A tryptophan set among alanines marks the helix that a nanobody is modelled to contact on this target, a DUF4440 domain-containing protein from Actinomycetes. The helix also carries charged residues, and a neighbouring strand completes the site. Every structure and every change in binding described here is predicted, not measured.

The target sequence is: MSTTDRVAAGPAVDDPAVHAEVAAAFARYEAALVAGDQAVLNESFWASPDTVRFGIADHQQGIDELRAWRATQGPLDGRDTHDTRITTFGTDTAVVTTLFRYPGRPVVGRQSQTWVRMSVGWRIVSAHVSEIGSAST

The starting nanobody is: EVQLQESGGGLVQAGGSLRLSCAASGSISSKKVMGWYRQAPGKQREVVAVILSSDKANYVDSVKGRFTISRDNAKNTVYLQMNSLKPEDTAVYYCNVWSSGDDVDDEWGKGTLVTVSS

Folding the sequences together gives this model.
């Protein structure tokens, strides 16, 4: 087991308990998007000036911009997610990617999020959202 | 505590313009987010526009292109220029500031009534 010359192994990947925690946090966030639950959406993001969100047509730097922007956004009714992938690294870091679409829109949305376990729970520290064409691609 | 004084409301015909002002005083930081909200008869209070100390603004879709929020950080005053007014803009308009954290202040002023007639 122990050898004096070994470099420490990298972080455990996809520990089942850690994965389940992130899956629950992501599911709560996605339900809040559909419902327009502003309190849950704002809580889900890291309360820091270093938090970043790049949207399809905008971006927010820091939690104050995020909350101001979120206040003017409505529910995302009809949002359908699929091909969600969660990868966890150690006990405190995860990447979540998902595809999404809305009925009748000829595009596929793509969302990438970095989640970190803060003292107050799992929080999104970085998010990126984009679109590509769907049917012919 | 924060003290808020809204002004500039009145009766205006559809297509007209009004400029609302709100002076905030008391224990506020020039870095706070300021905003305008409205409450129409029988409806819940809704956000209209918000502005950060950097002058970055966000608007609800129903007022984009017609309303402009601005602020004077030295005076802790927020303004709402309302153009191309419609009867559905009729409401009592309130300003507020966001305190530390993500809570809006619980105390609201009396607001200023905007009535848009056809």
């Amino acid at each position: 087991m122990s050898t004096t010359d070994r470099v420490a192994a990298g972080p455990a990947v996809d520990d089942p308990a850690v994965h389940a925690e992130v899956a629950a946090a992501f599911a709560r966030y996605e339900a809040a998007l559909v419902a327009g639950d502003q309190a849950v959406l704002n809580e889900s993001f890291w309360a820091s000036p270093d938090t970043v969100r790049f949207g399809i047509a905008d971006h927010q730097q820091g939690i104050d911009e995020l909350r101001a922007w979120r206040a003017t956004q409505g529910p995302l009714d009809g949002r359908d997610t699929h091909d969600t992938r969660i990868t966890t690294f150690g006990t405190d870091t995860a990447v979540v990617t998902t595809l999404f679409r809305y009925p009748g829109r000829p595009v596929v949305g793509r969302q990438s999020q970095t989640w970190v376990r803060m003292s107050v729970g799992w929080r999104i520290v970085s998010a990126h959202v984009s679109e590509i064409g769907s049917a012919s691609t | 505590e924060v003290q808020l004084q809204e002004s500039g409301g009145g009766l205006v015909q559809a297509g007209g313009s009004l400029r609302l002002s709100c002076a905030a005083s008391g224990s506020i930081s020039s870095k706070k987010v300021m905003g305008w909200y409205r409450q129409a008869p029988g409806k819940q209070r809704e956000v209209v526009a918000v502005i950060l100390s950097s002058d970055k603004a966000n608007y609800v879709d129903s007022v984009k292109g017609r309303f402009t929020i601005s602020r004077d950080n030295a005076k802790n005053t927020v303004y709402l220029q309302m153009n191309s007014l419609k009867p559905e803009d009729t409401a009592v308009y309130y300003c507020n500031v966001w305190s530390s954290g993500d809570d809006v202040d619980d105390e609201w002023g009396k607001g200023t009534l905007v009535t848009v007639s056809s």

Residues are numbered sequentially along each chain, not by an antibody scheme. At the start, the binder's Val50, Leu52, Asn58 and Trp98 surround the target's Ala68, and Asn58 also touches the target's tryptophan, Trp69. Each round makes one mutation in the baseline, the best design so far.

What does p.Asp102Thr do in CDR3, where the binder's aspartate only grazes the target's Arg67? It is predicted to stabilize the complex and becomes the baseline. Thr102 rests against Arg67, and elsewhere the binder's Lys32 gains a salt bridge to the target's Asp64. Removing a negative charge near this partly acidic helix may let the loops settle closer.

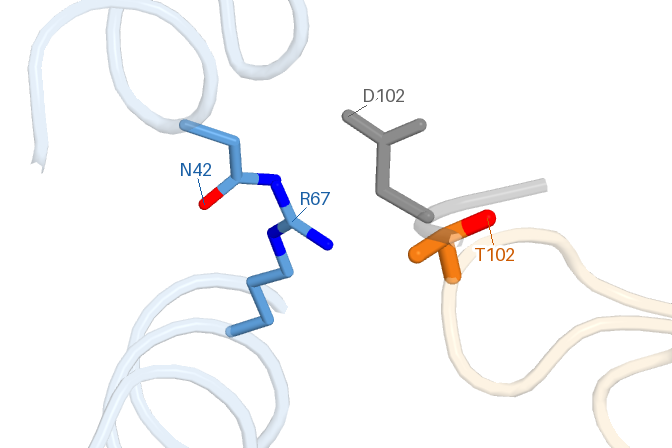
Close-up of p.Asp102Thr with the target's Asn42 and Arg67, showing the old side chain in gray, the new one in orange and target residues in blue. Dashes in these pictures mark polar contacts in a single prediction; the text goes by what most predictions agree on, which may be fewer bonds.

How does p.Lys56Arg fare in CDR2, where the binder's lysine hydrogen-bonds to the backbone of the target's His59 and both lies against Glu65 and forms a salt bridge with it? By the model, the variant is far less likely to bind. No reliable pose emerges, so contacts cannot explain the loss. Keeping the positive charge is evidently not enough in this baseline.

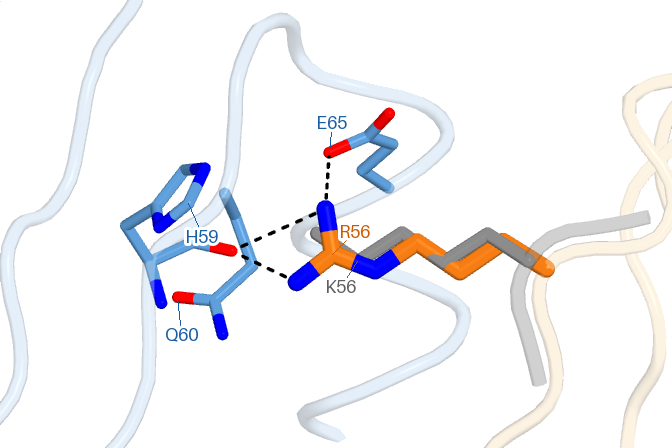
The mutation p.Lys56Arg with the target's His59, Gln60 and Glu65.

What about p.Lys56Ser, which puts a small polar residue in place of the same link to His59 and Glu65? This is predicted to destabilize the complex greatly, and the model again cannot place the binder with confidence. Serine probably lacks both the reach and the charge to tie the target's strand and helix together.

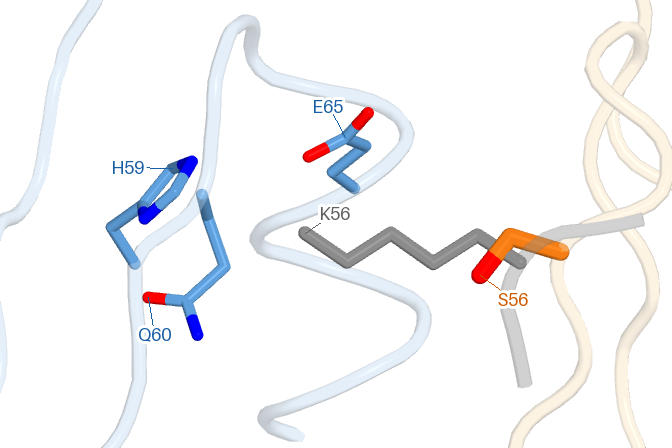
The mutation p.Lys56Ser beside the target's His59, Gln60 and Glu65.

The binder's Tyr59, also in CDR2, just brushes the target's Thr72, so what follows when p.Tyr59Phe removes its hydroxyl? The design is less likely to bind, by the model. Phenylalanine makes the same faint contact, which leaves the decline unexplained.

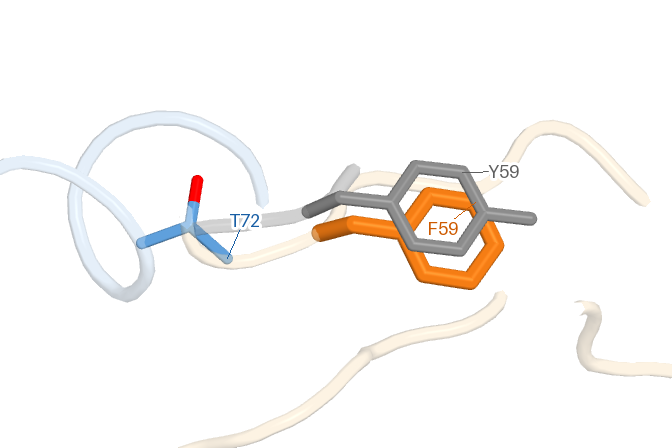
The mutation p.Tyr59Phe near the target's Thr72.

And if p.Tyr59Asn replaces that lightly touching ring with a polar amide? The mutation is predicted to destabilize the complex, although the faint contact with Thr72 persists. Since neither a ring alone nor a polar group alone substitutes, the whole tyrosine may help support the nanobody's own structure. Tyr59 stays.

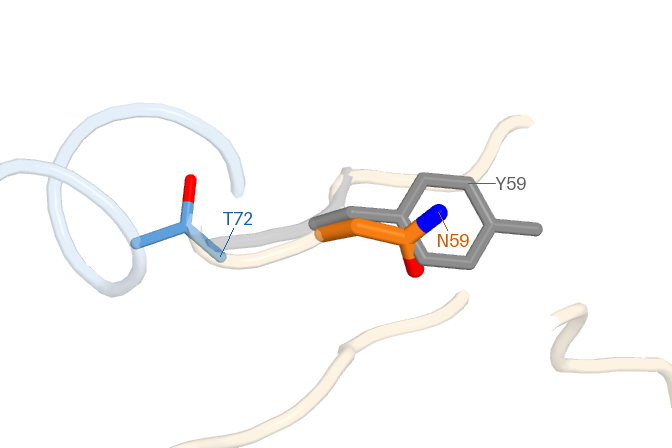
The mutation p.Tyr59Asn near the target's Thr72.

Next door, the binder's Asn58 now lies against the target's Trp69 and Thr72; what is the effect of p.Asn58Thr? The model makes this variant much less likely to bind and finds no trustworthy pose. Threonine branches close to the backbone and may be too short or awkwardly shaped to cover this patch.

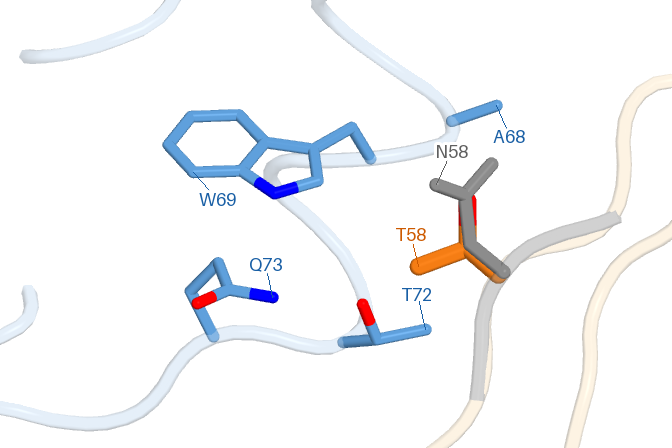
The p.Asn58Thr variant laid onto the earlier design's pose, with the target's Ala68, Trp69, Thr72 and Gln73.

In CDR3, the binder's Trp98 covers the target's Arg67, Ala68 and Ala71. What happens with p.Trp98Asp? A large destabilization of the complex is predicted, with no dependable pose. Alanines leave a shallow, nonpolar surface that suits a broad ring, and a small charged group probably cannot make up for that cover, even with an arginine nearby.

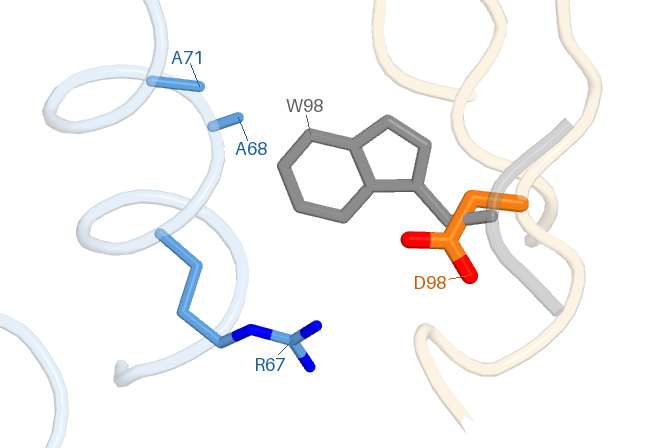
The mutation p.Trp98Asp with the target's Arg67, Ala68 and Ala71.

Where does p.Asn58Phe lead, putting an aromatic ring where the binder's asparagine meets Trp69 and Thr72? The result is more likely to bind, by the model, and Phe58 joins Thr102 in the baseline. The ring gives up Thr72 but fits against the target's Gln60, Glu65, Ala68 and Trp69. It seems to fill the space between strand and helix, burying nonpolar surface beside the tryptophan.

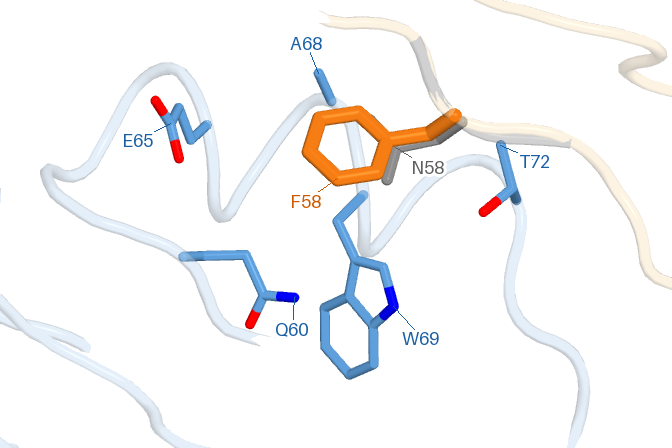
The mutation p.Asn58Phe among the target's Gln60, Glu65, Ala68, Trp69 and Thr72.

With the binder's Phe58 lying among Gln60, Glu65, Ala68 and Trp69, how does the larger ring of p.Phe58Trp compare? It is predicted to destabilize the complex severely, and the binder has no convincing placement. The space probably has a size limit, admitting a single ring but not a fused pair.

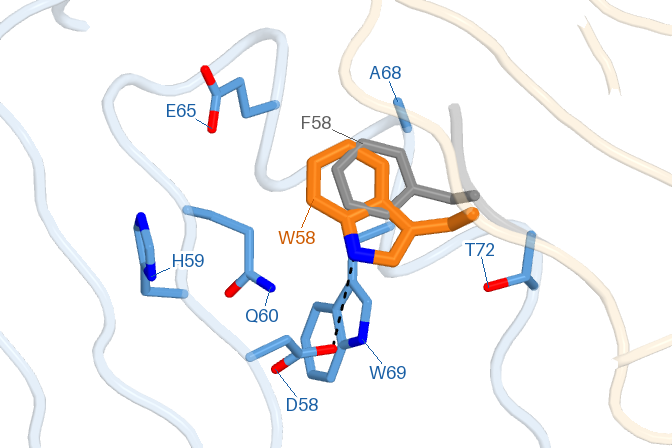
The mutation p.Phe58Trp with target residues including His59, Gln60, Glu65, Ala68 and Trp69.

What does p.Trp98Glu make of the binder's contact with Arg67, Ala68 and Ala71, given that glutamate reaches farther than aspartate? By the model, the design is far less likely to bind. Glu98 holds no lasting contact with the target, not even with Arg67. Both acids thus point to a need for nonpolar cover here.

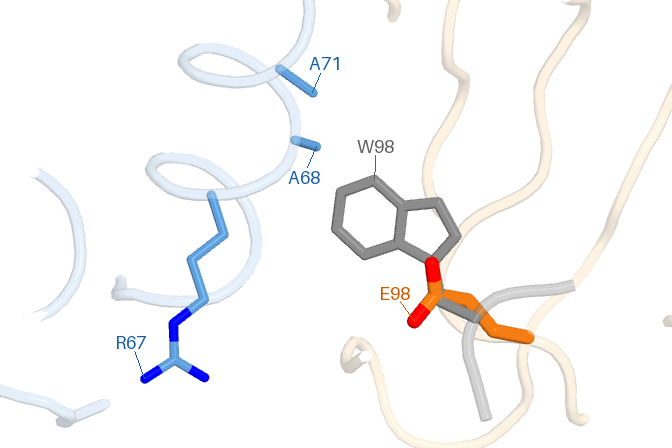
The mutation p.Trp98Glu beside the target's Arg67, Ala68 and Ala71.

How does p.Phe58Asp do, trading the ring against Gln60, Glu65, Ala68 and Trp69 for an acid close in shape to the original asparagine? The prediction is a strongly destabilized complex, without a credible pose. Aspartate presumably loses the ring's packing while also bringing a negative charge close to the target's Glu65.

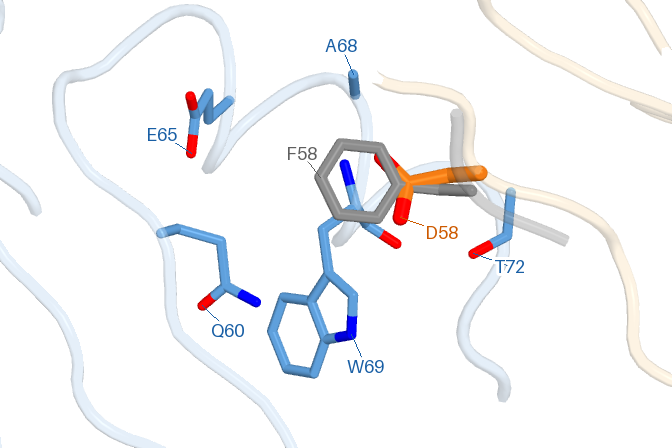
The mutation p.Phe58Asp with the target's Gln60, Glu65, Ala68, Trp69 and Thr72.

What does p.Lys56Arg do in the present baseline, where the binder's lysine still bonds to the His59 backbone and lies against and pairs with Glu65? This time the variant is more likely to bind, by the model, and Arg56 is carried forward. Arginine keeps the hydrogen bond and the salt bridge, though not the packing on Glu65, so the contacts alone do not explain the gain.

The only difference from the earlier attempt is Phe58 in place of Asn58. That ring may steady CDR2 enough for arginine's broad, charged tip to sit well. A mutation's result can depend on its neighbours, even to the point of reversing.

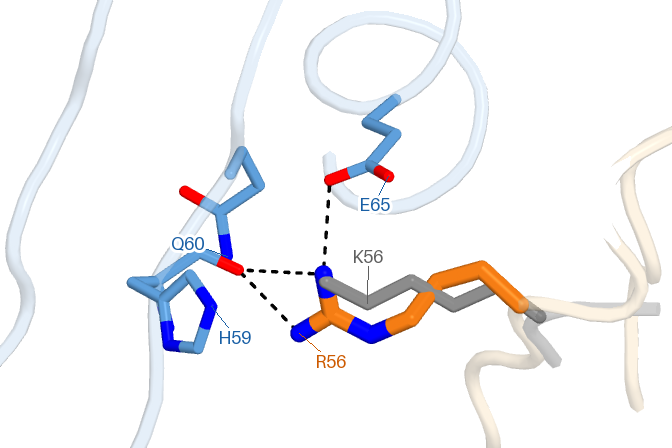
The mutation p.Lys56Arg with the target's His59, Gln60 and Glu65.

The binder's Ser100 has no persistent contact with the target, so what comes of p.Ser100Pro in CDR3? It is predicted to destabilize the complex. Proline does touch the target's Asp64 and Arg67, but its rigid backbone may strain the loop by more than the new packing repays.

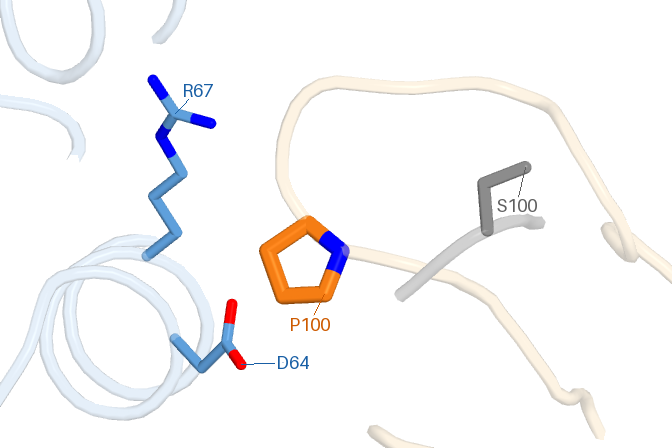
The mutation p.Ser100Pro with the target's Asp64 and Arg67, the old binder laid onto the new pose.

How does p.Trp98Val perform, offering a small nonpolar side chain in place of the ring over Arg67, Ala68 and Ala71? The model rates it much less likely to bind. Val98 only skims Ala71, and although the binder's Val50 picks up the target's Thr72, the salt bridge from Lys32 to Asp64 disappears. Taken with the two acids, this suggests that the position needs breadth as well as nonpolar character.

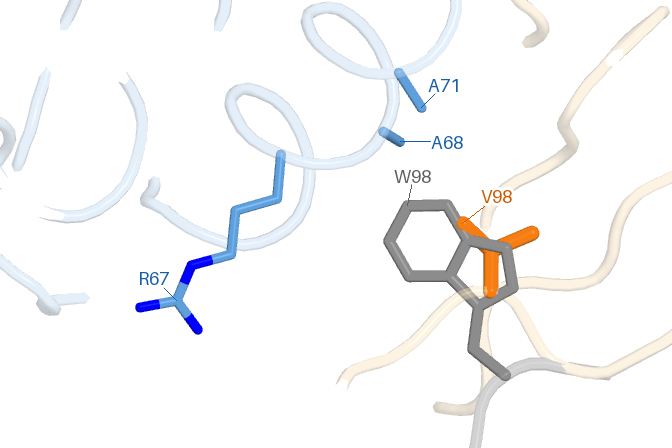
The mutation p.Trp98Val with the target's Arg67, Ala68 and Ala71.

What is the effect of p.Asp106Leu, at a CDR3 position where the binder's aspartate has no regular contact with the target? The complex is predicted to be destabilized, and Asp106 stays. Leucine makes no steady contact either, so the interface offers no explanation. An exposed greasy side chain may simply suit the loop less well.

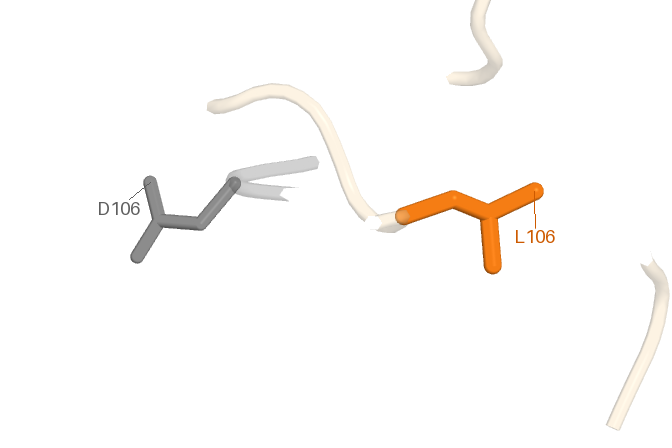
The mutation p.Asp106Leu, with the old binder laid onto the new pose and no target residue close enough to be drawn.

The best design overall is p.Lys56Arg/p.Asn58Phe/p.Asp102Thr. By the model it is far more likely to bind than the starting nanobody, although its interface is predicted with only moderate confidence.

Its sequence is: EVQLQESGGGLVQAGGSLRLSCAASGSISSKKVMGWYRQAPGKQREVVAVILSSDRAFYVDSVKGRFTISRDNAKNTVYLQMNSLKPEDTAVYYCNVWSSGTDVDDEWGKGTLVTVSS

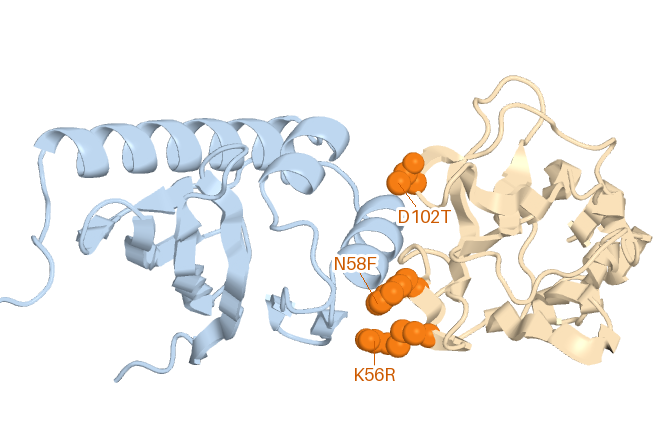
The whole final complex, with the target in pale blue, the binder in pale orange and the side chains that differ from the start as orange spheres.

For this target, the predictions favor nonpolar cover along the helix, flanked by positive charges. The binder's Trp98 supplies a broad ring over the target's Arg67, Ala68 and Ala71, while Phe58 fits a single ring among Gln60, Glu65, Ala68 and Trp69. The binder's Val33, Val50 and Leu52 close around Ala68, and its Val47 and Val60 meet Thr72, though none of these was varied. At the edges, the binder's Lys32 pairs with the target's Asp64, and position 56 needs a long, positive side chain to reach Glu65 and the His59 backbone, with arginine preferred only alongside Phe58. Threonine is favored over aspartate at binder position 102.

The same predictions argue against acids or a small nonpolar residue at binder position 98, against threonine, aspartate or tryptophan at 58, and against serine at 56. They also favor keeping the binder's Tyr59, Ser100 and Asp106 over the replacements tried, even though these residues make little or no contact with the target.